Biochemist: A tryptophan sits beside two phenylalanines on a helical surface of our target, a TPR repeat-containing protein from Methanobrevibacter.

The target sequence is: MPTCPNCGSWVDEGDSICSCGASVGGFSLGTENFENEIRELYRQAHVFRDKGNYYDAIKLYEEIIDEIDGRNLNDCGDAWFFRPKAEKELEEIRKRAKL

The starting antibody Fv is: VH: QVQLVQSGAEVKKPGASVKVSCKASGYTFTTYYLSWVRQAPGQGLEWMGVIAVGVPPAYAQKLQGRVTMTTDTSTSTAYMELRSLRSDDTAVYYCARLEDGSMDVWGQGTTVTVSS VL: DIQMTQSPSSLSASVGDRVTITCRASEDVFSYYSWYQQKPGKAPKLLIYAAGKRHTGVPSRFSGSGSGTDFTLTISSLQPEDFATYYCQQDFSYYTFGQGTKLEIK

Computed backbone of the complex, before any changes:
Amino acid sequence: MPTCPNCGSWVDEGDSICSCGASVGGFSLGTENFENEIRELYRQAHVFRDKGNYYDAIKLYEEIIDEIDGRNLNDCGDAWFFRPKAEKELEEIRKRAKL
Amino acid sequence: QVQLVQSGAEVKKPGASVKVSCKASGYTFTTYYLSWVRQAPGQGLEWMGVIAVGVPPAYAQKLQGRVTMTTDTSTSTAYMELRSLRSDDTAVYYCARLEDGSMDVWGQGTTVTVSS
Amino acid sequence: DIQMTQSPSSLSASVGDRVTITCRASEDVFSYYSWYQQKPGKAPKLLIYAAGKRHTGVPSRFSGSGSGTDFTLTISSLQPEDFATYYCQQDFSYYTFGQGTKLEIK
């Protein structure tokens, strides 16, 4: 019986989603898929930020936080890397926008 | 002054485990992430994982299942344990403090030799 | 994982030369990269962080430039103490080091 690579919880064989919201199945557990989704949002947010499109950048950074919080990923190791990074970027963009 | 002091050199046999300590001083231990990095003889730097107080560690995928990183806040000490040692785990093991995604303070290194 | 590839793997140069070391990321890492110097038998030292910011105490002859996938470390006037191995590192998605560039002083 595999464990979720995202949070370490026991995952029944045949389940496609862990209780933490990570995709599990196939030849690897769902941590790779969730991490790729979050990483792509983070990347897209940076593209918008660098173009000066702060509205769309903020939207995507907030989506990262919402996705992590909505899945209760505080017990999952992958959330710790991206959640505080998204929060820091939001703080910095909001400072720029309120000049 | 910020300082990371590591435990001494280890000689191990294949299949054993090693636990390296990293004692922090000169800063608030609980507010920084610590990273572990190793370097095989004549080779480059390889990131192993990262830990902070109050969050689960994240490990390099290559080492998942063989490494455990922990902290003891009462002694401001981080630990890295590598299990099921192989000869290619022979390396110098460093701890490093993360500041804004960069490793700004490094321990002196701990040499781990795995030989039969 | 984001791979970081350095070039050259080694080089020799004379004191006073301008030296450029290149790092290429397999994916866009924006400004999330750093450069380290390591002398034999010593721990690495941070030189450059966040693309081009010098760490405290780093001489002004060291500079970093680039963004996206291609980055350079430049030493504008090589000194004898700059003999070392140099590593790039990304921190956009976890942490990955380049394989290193050994700089030898003639």

How do they meet?

Structural biologist: All structures and outcomes here are computed, and none of these antibodies has been made or assayed. Numbering is sequential along each chain; H: and L: mark the antibody's heavy and light chains, and target residues have no prefix.

Heavy-chain residues surround that tryptophan, Trp80. Light-chain aromatics cover Tyr42, His46 and Phe81, while acidic side chains pair with Arg39, Arg43, Lys85 and Lys88. Each round mutates the template, the best design so far.

Biochemist: What comes of L:E27Y with L:F92Y?

Structural biologist: The pair is predicted to be harmless but no better, so the template stays. In CDR-L1, L:Tyr27 gives up salt bridges to Arg39 and Arg43. In CDR-L3, L:Tyr92 still lies against Tyr42 and His46, trading Arg43 packing for a backbone hydrogen bond with Tyr42. Gains and losses may cancel.

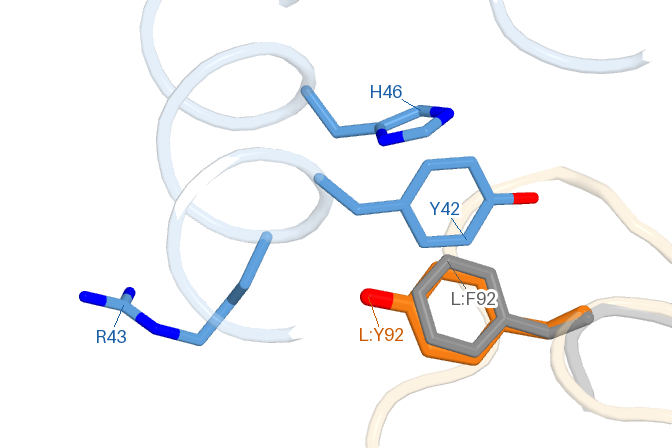
L:F92Y near Tyr42, Arg43 and His46, with the old binder overlaid on the new pose, the old side chain gray, the new orange and target residues blue. Only one of the repeated predictions is pictured each time, with dashes for its possible hydrogen bonds; the text goes by what most predictions agree on, which may be fewer bonds.

Biochemist: And H:D100N with L:Y94N?

Structural biologist: Predicted affinity falls sharply. H:Asp100 in CDR-H3 pairs with Lys88, while L:Tyr94 in CDR-L3 hydrogen-bonds to Asp78 and touches Trp80 and Phe81. The variant has no reliable pose, and either the lost charge or the lost ring could be responsible.

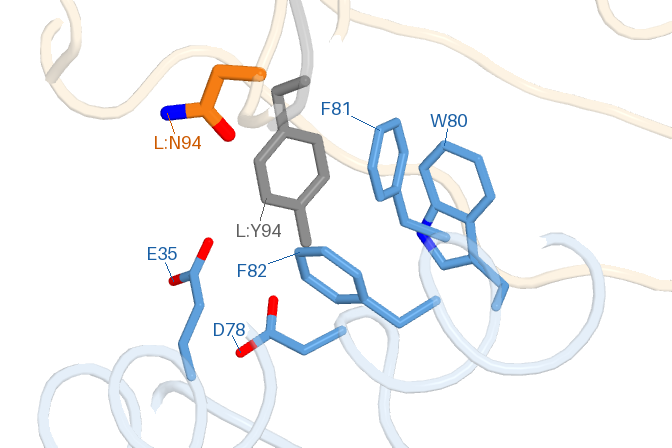
L:Y94N overlaid on the earlier pose, near Asp78, Trp80 and Phe81.

Biochemist: How about H:V50L with L:S93W?

Structural biologist: They come out about level in the prediction and are not kept. H:Leu50 in CDR-H2 touches Phe81 instead of Trp80, and L:Trp93 rests on Arg39 and Phe82, which serine only grazes. H:Ala58 also leaves Trp80, perhaps offsetting the added packing.

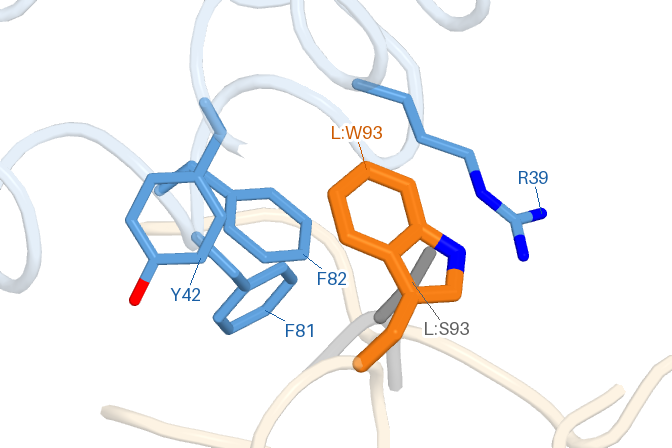
L:S93W beside Arg39, Tyr42, Phe81 and Phe82.

Biochemist: What about H:V50E with L:F30M?

Structural biologist: That variant is predicted to bind far more weakly, and its placement is uncertain. Glutamate puts a charge where valine meets Trp80, and methionine replaces a CDR-L1 ring spanning Arg43, His46 and Val47. Either could be costly.

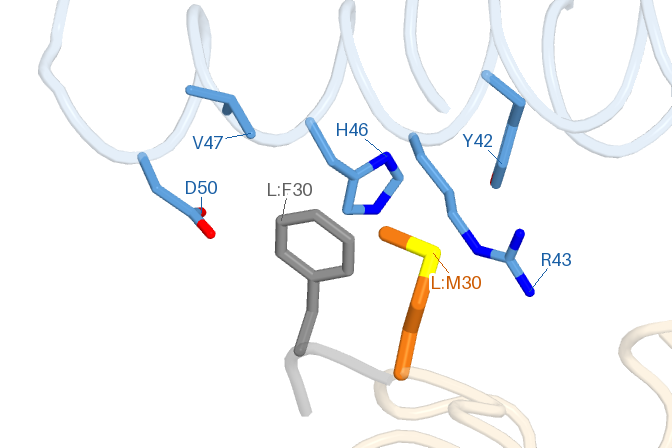
L:F30M beside Arg43, His46 and Val47.

Biochemist: Round five pairs H:V55Y with L:Y32F.

Structural biologist: It comes out behind in the prediction, without a dependable pose. Phenylalanine lacks the hydroxyl of L:Tyr32, a CDR-L1 residue that hydrogen-bonds to His46 and Glu89. Tyrosine may also fit poorly where H:Val55 in CDR-H2 touches Trp80.

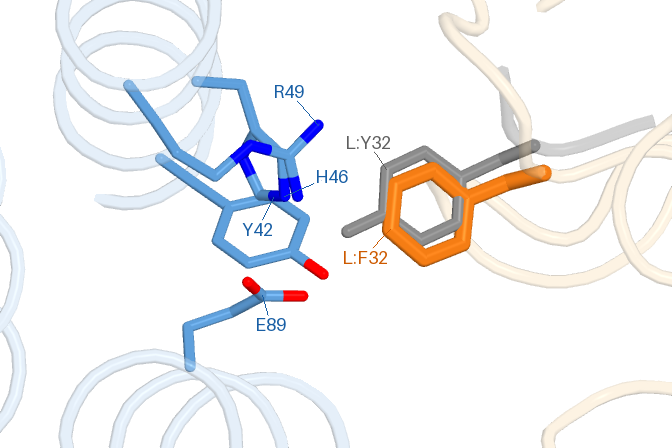
L:Y32F among Tyr42, His46, Arg49 and Glu89.

Biochemist: What do L:F30Y and L:F92L do?

Structural biologist: Together they are predicted to be very harmful. Both original rings lie against Arg43 and His46, so changing both may disrupt one shared patch, though there is no trustworthy pose to show it.

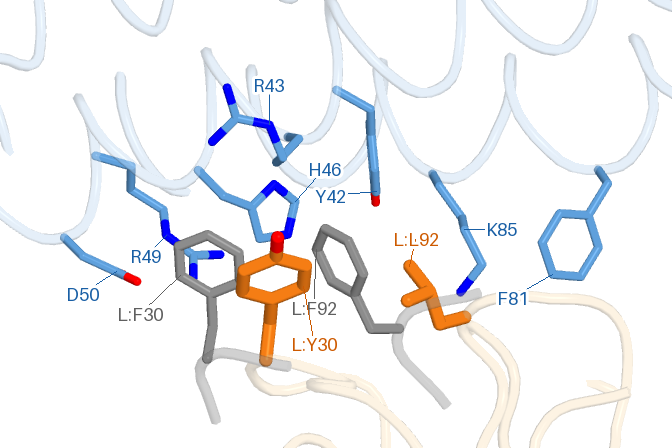
L:F92L and L:F30Y around Tyr42, Arg43, His46 and Asp50.

Biochemist: And H:Y33S with L:F30P?

Structural biologist: Predicted affinity drops steeply. Serine removes a CDR-H1 ring from Trp80, while proline removes the ring on His46 and may distort its loop. The new contacts cannot be assigned confidently.

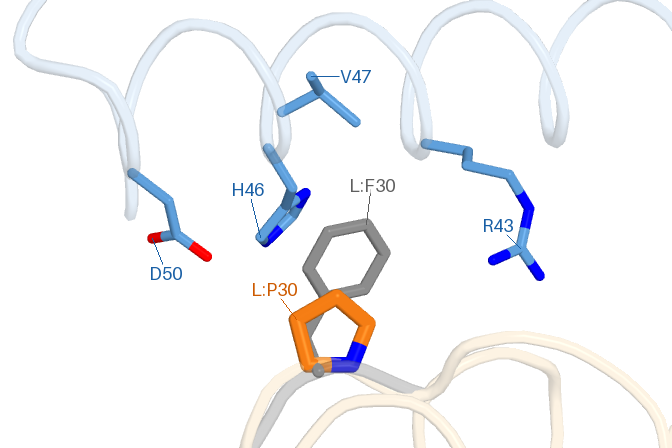
L:F30P overlaid on the earlier pose, near Arg43, His46 and Val47.

Biochemist: How does L:E27R with L:Y95L fare?

Structural biologist: It is predicted to bind more weakly, so the starting design remains the template. Arginine could repel Arg39 and Arg43, which glutamate attracts, and leucine replaces a CDR-L3 ring touching Phe81. With the pose unresolved, both explanations are tentative.

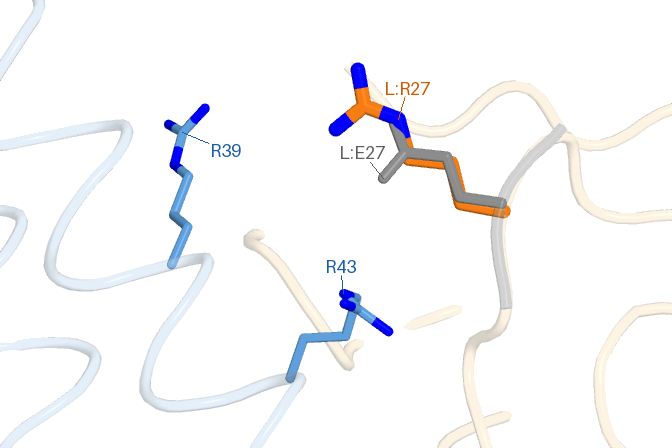
L:E27R near Arg39 and Arg43.

Biochemist: What about H:V55R with H:G101D?

Structural biologist: Predicted affinity rises, and this becomes the template. H:Asp101 forms a salt bridge with Lys85, where glycine has no lasting contact. H:Arg55 still leans on Trp80, as arginine's long, flat-ended side chain can, although H:Ala58 loses that contact. The new charge pair is a plausible cause, but neither mutation is isolated.

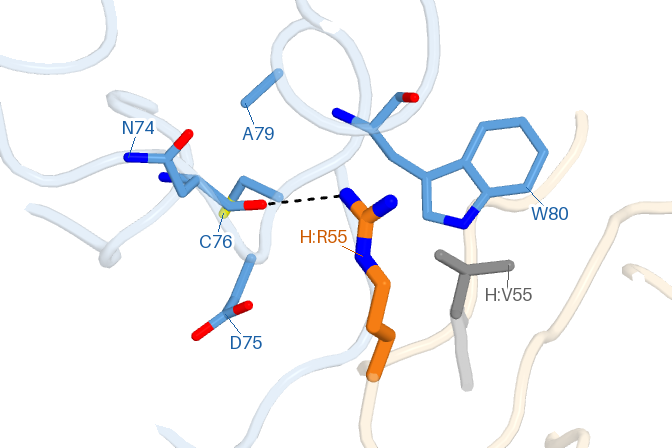
H:V55R beside Asn74, Asp75 and Trp80.

Biochemist: Round ten combines L:F30Y and L:Y94M.

Structural biologist: It comes out behind the new template in the prediction, and the pose moves. L:Tyr30 keeps His46 but loses Val47 and Asp50. L:Met94 touches Asp78 and Phe81 without tyrosine's hydrogen bonds to Gly77 and Asp78, so both packing and polar losses may contribute.

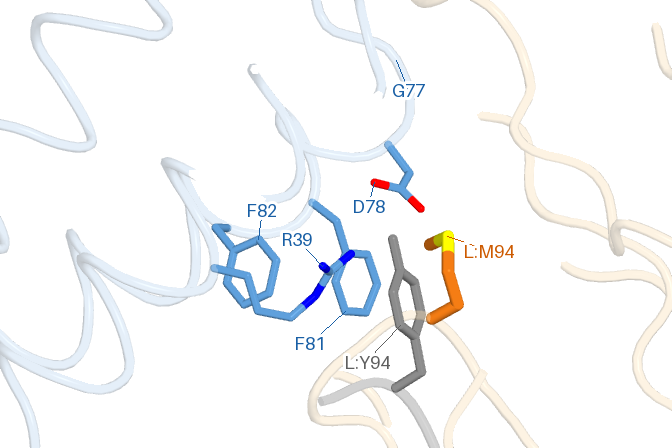
L:Y94M near Gly77, Asp78 and Phe81.

Biochemist: And L:F92N with L:S93D?

Structural biologist: The pair is predicted to be harmful. L:Asn92 replaces packing against Tyr42, Arg43 and His46 with hydrogen bonds to Tyr42 and His46, while L:Tyr32 loses its own bond to His46. L:Asp93 turns a hydrogen bond with Arg39 into a salt bridge. These polar gains apparently cannot replace the ring's broad contact.

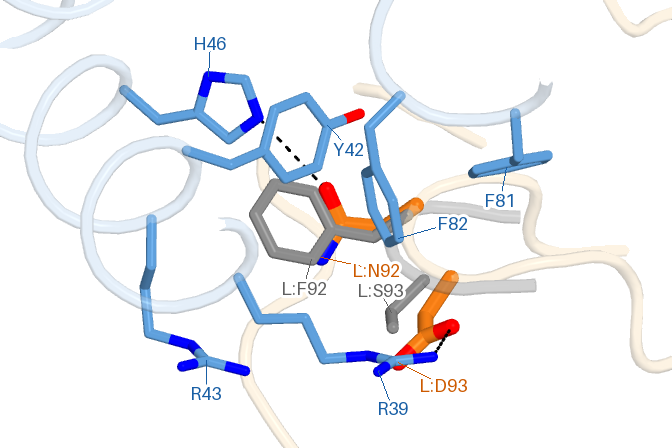
L:F92N and L:S93D beside Arg39, Tyr42, Arg43 and His46.

Biochemist: What happens with H:Y33D and L:F92L?

Structural biologist: Predicted affinity falls. H:Asp33 lets go of Trp80, and L:Leu92 reaches only Tyr42. The antibody shifts, gaining contacts with Leu73, Asp78 and Arg49 but breaking the salt bridge between L:Asp91 and Lys85.

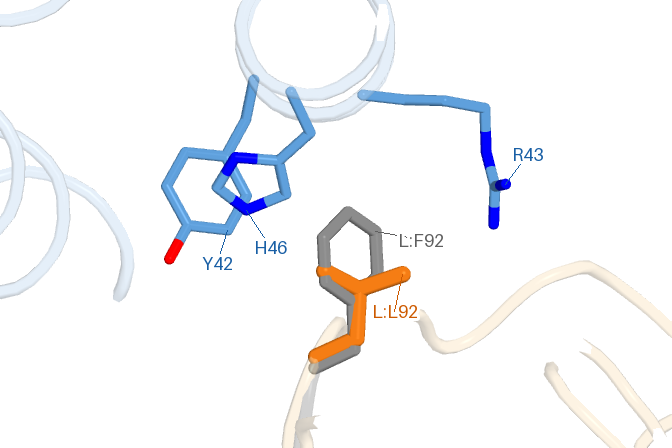
L:F92L beside Tyr42, Arg43 and His46.

Biochemist: And H:Y33D with H:P57A?

Structural biologist: This pair comes out ahead in the prediction and joins the template. H:Asp33 again leaves Trp80, but H:Ala57 in CDR-H2 makes a backbone hydrogen bond to it, where proline has no stable contact. Replacing proline frees a backbone amide and may relax the loop. The gains at Leu73, Asp78 and Arg49 recur, now without losing the Lys85 bridge. Since both rounds share H:Y33D, L:F92L looks like the previous round's liability.

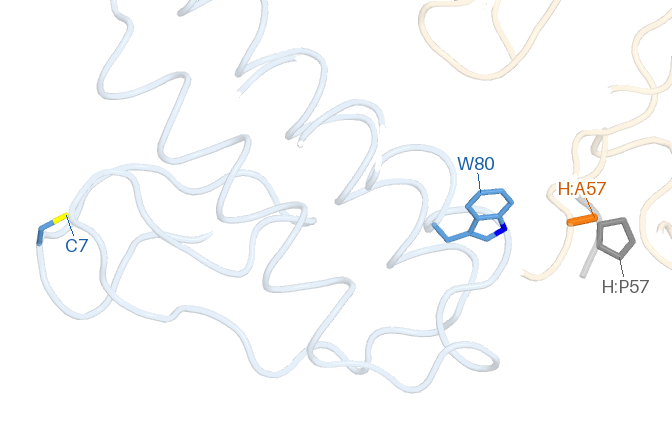
H:P57A near Cys7 and Trp80.

Biochemist: How about H:A58L with L:S93T?

Structural biologist: The variant is predicted to bind more tightly and becomes the template. H:Leu58 keeps alanine's contacts with Asp78 and Trp80 and also reaches Phe81, plausibly filling spare hydrophobic space. L:Thr93 rests on Arg39 rather than Phe82, and L:Tyr32 switches a hydrogen bond from Arg49 to Tyr42. The credit cannot be divided.

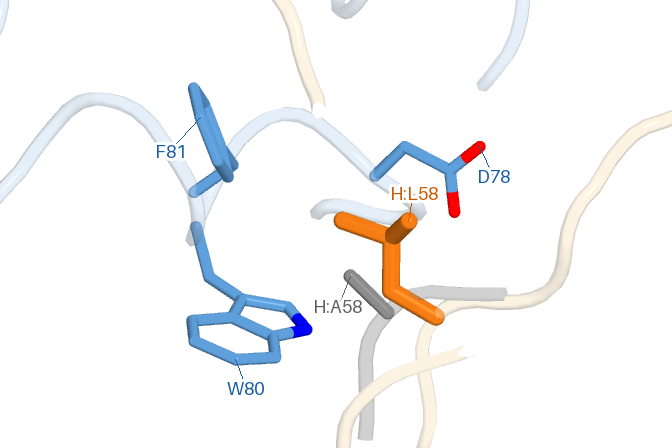
H:A58L beside Asp78, Trp80 and Phe81.

Biochemist: What do H:A52G and L:F92N give?

Structural biologist: A large fall in predicted affinity. H:Ala52 only brushes Trp80, so glycine loses little directly, though it may loosen CDR-H2. L:Asn92 again exchanges packing for hydrogen bonds. The pose changes, and L:Glu27 and L:Asp28 lose their bonds to Arg43.

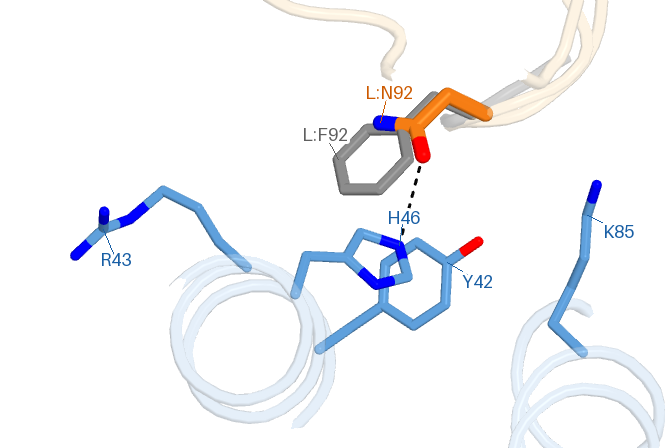
L:F92N among Tyr42, Arg43, His46 and Lys85.

Biochemist: And H:G54W with L:Y94M?

Structural biologist: They come out behind in the prediction. H:Trp54 finds no consistent partner where glycine skims Leu73. L:Met94 keeps Asp78 and Phe81 but loses Phe82, suggesting that a flexible chain covers this patch less well than a ring.

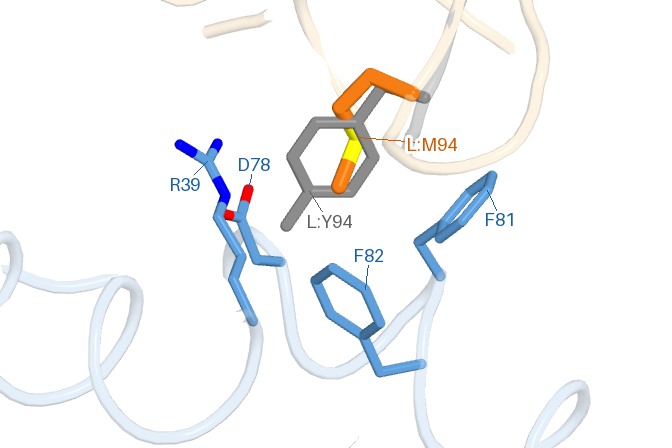
L:Y94M near Asp78, Phe81 and Phe82, with the old binder overlaid on the new pose.

Biochemist: What about H:D101E with L:F92L?

Structural biologist: They are predicted to be strongly harmful, so the template stands. H:Glu101 touches Lys85 without the salt bridge, perhaps because its extra carbon misplaces the charge. L:Leu92 again loses Arg43 and His46, and L:Tyr32 no longer hydrogen-bonds to Tyr42 or His46.

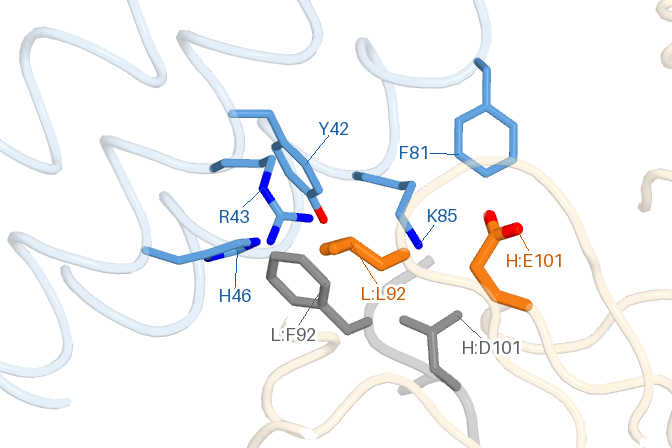
L:F92L and H:D101E near Tyr42, Arg43, His46 and Lys85.

Biochemist: Which design is best overall?

Structural biologist: The round fourteen template, carrying H:Y33D, H:V55R, H:P57A, H:A58L, H:G101D and L:S93T. It comes out far ahead of the start in the prediction, with a confidently modelled interface.

Its sequence is: VH: QVQLVQSGAEVKKPGASVKVSCKASGYTFTTYDLSWVRQAPGQGLEWMGVIAVGRPALYAQKLQGRVTMTTDTSTSTAYMELRSLRSDDTAVYYCARLEDDSMDVWGQGTTVTVSS VL: DIQMTQSPSSLSASVGDRVTITCRASEDVFSYYSWYQQKPGKAPKLLIYAAGKRHTGVPSRFSGSGSGTDFTLTISSLQPEDFATYYCQQDFTYYTFGQGTKLEIK

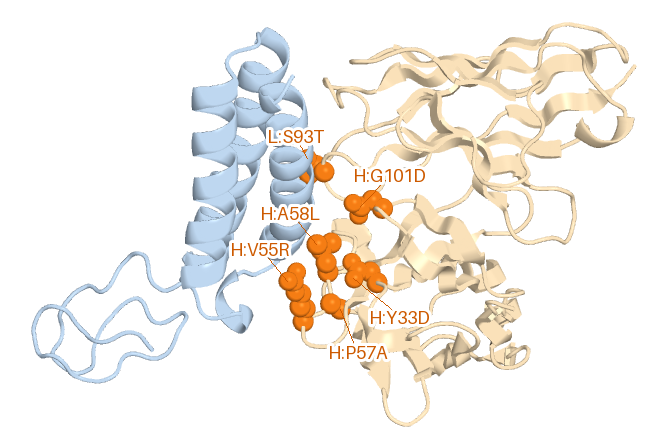
The final complex, with the target pale blue, the antibody pale orange and side chains that differ from the start as orange spheres.

Biochemist: So what does this target want from a binder?

Structural biologist: With the caution that every mutation comes paired, the predictions favor aromatic rings along the helix bearing Tyr42, Arg43 and His46. That means L:Phe30, L:Tyr32 with its hydroxyl, and L:Phe92, where tyrosine also seems tolerated. L:Tyr94 and L:Tyr95 cover Phe81.

Around Trp80, they favor packing from H:Val50, H:Arg55 and H:Leu58, plus a CDR-H2 backbone hydrogen bond, assigned to H:Pro56 in the final model. H:Arg55 does sit near the like-charged Arg83, a possible cost. The basic residues suit acidic partners: H:Asp101 and L:Asp91 for Lys85, and the seemingly more replaceable L:Glu27 for Arg43.

They disfavor designs that swap L:Phe92 for leucine or asparagine, replace L:Phe30 or L:Tyr94, put glutamate in place of H:Val50, or set arginine against Arg39 and Arg43. Above all, they favor adding polar contacts while keeping the light chain's aromatic packing intact.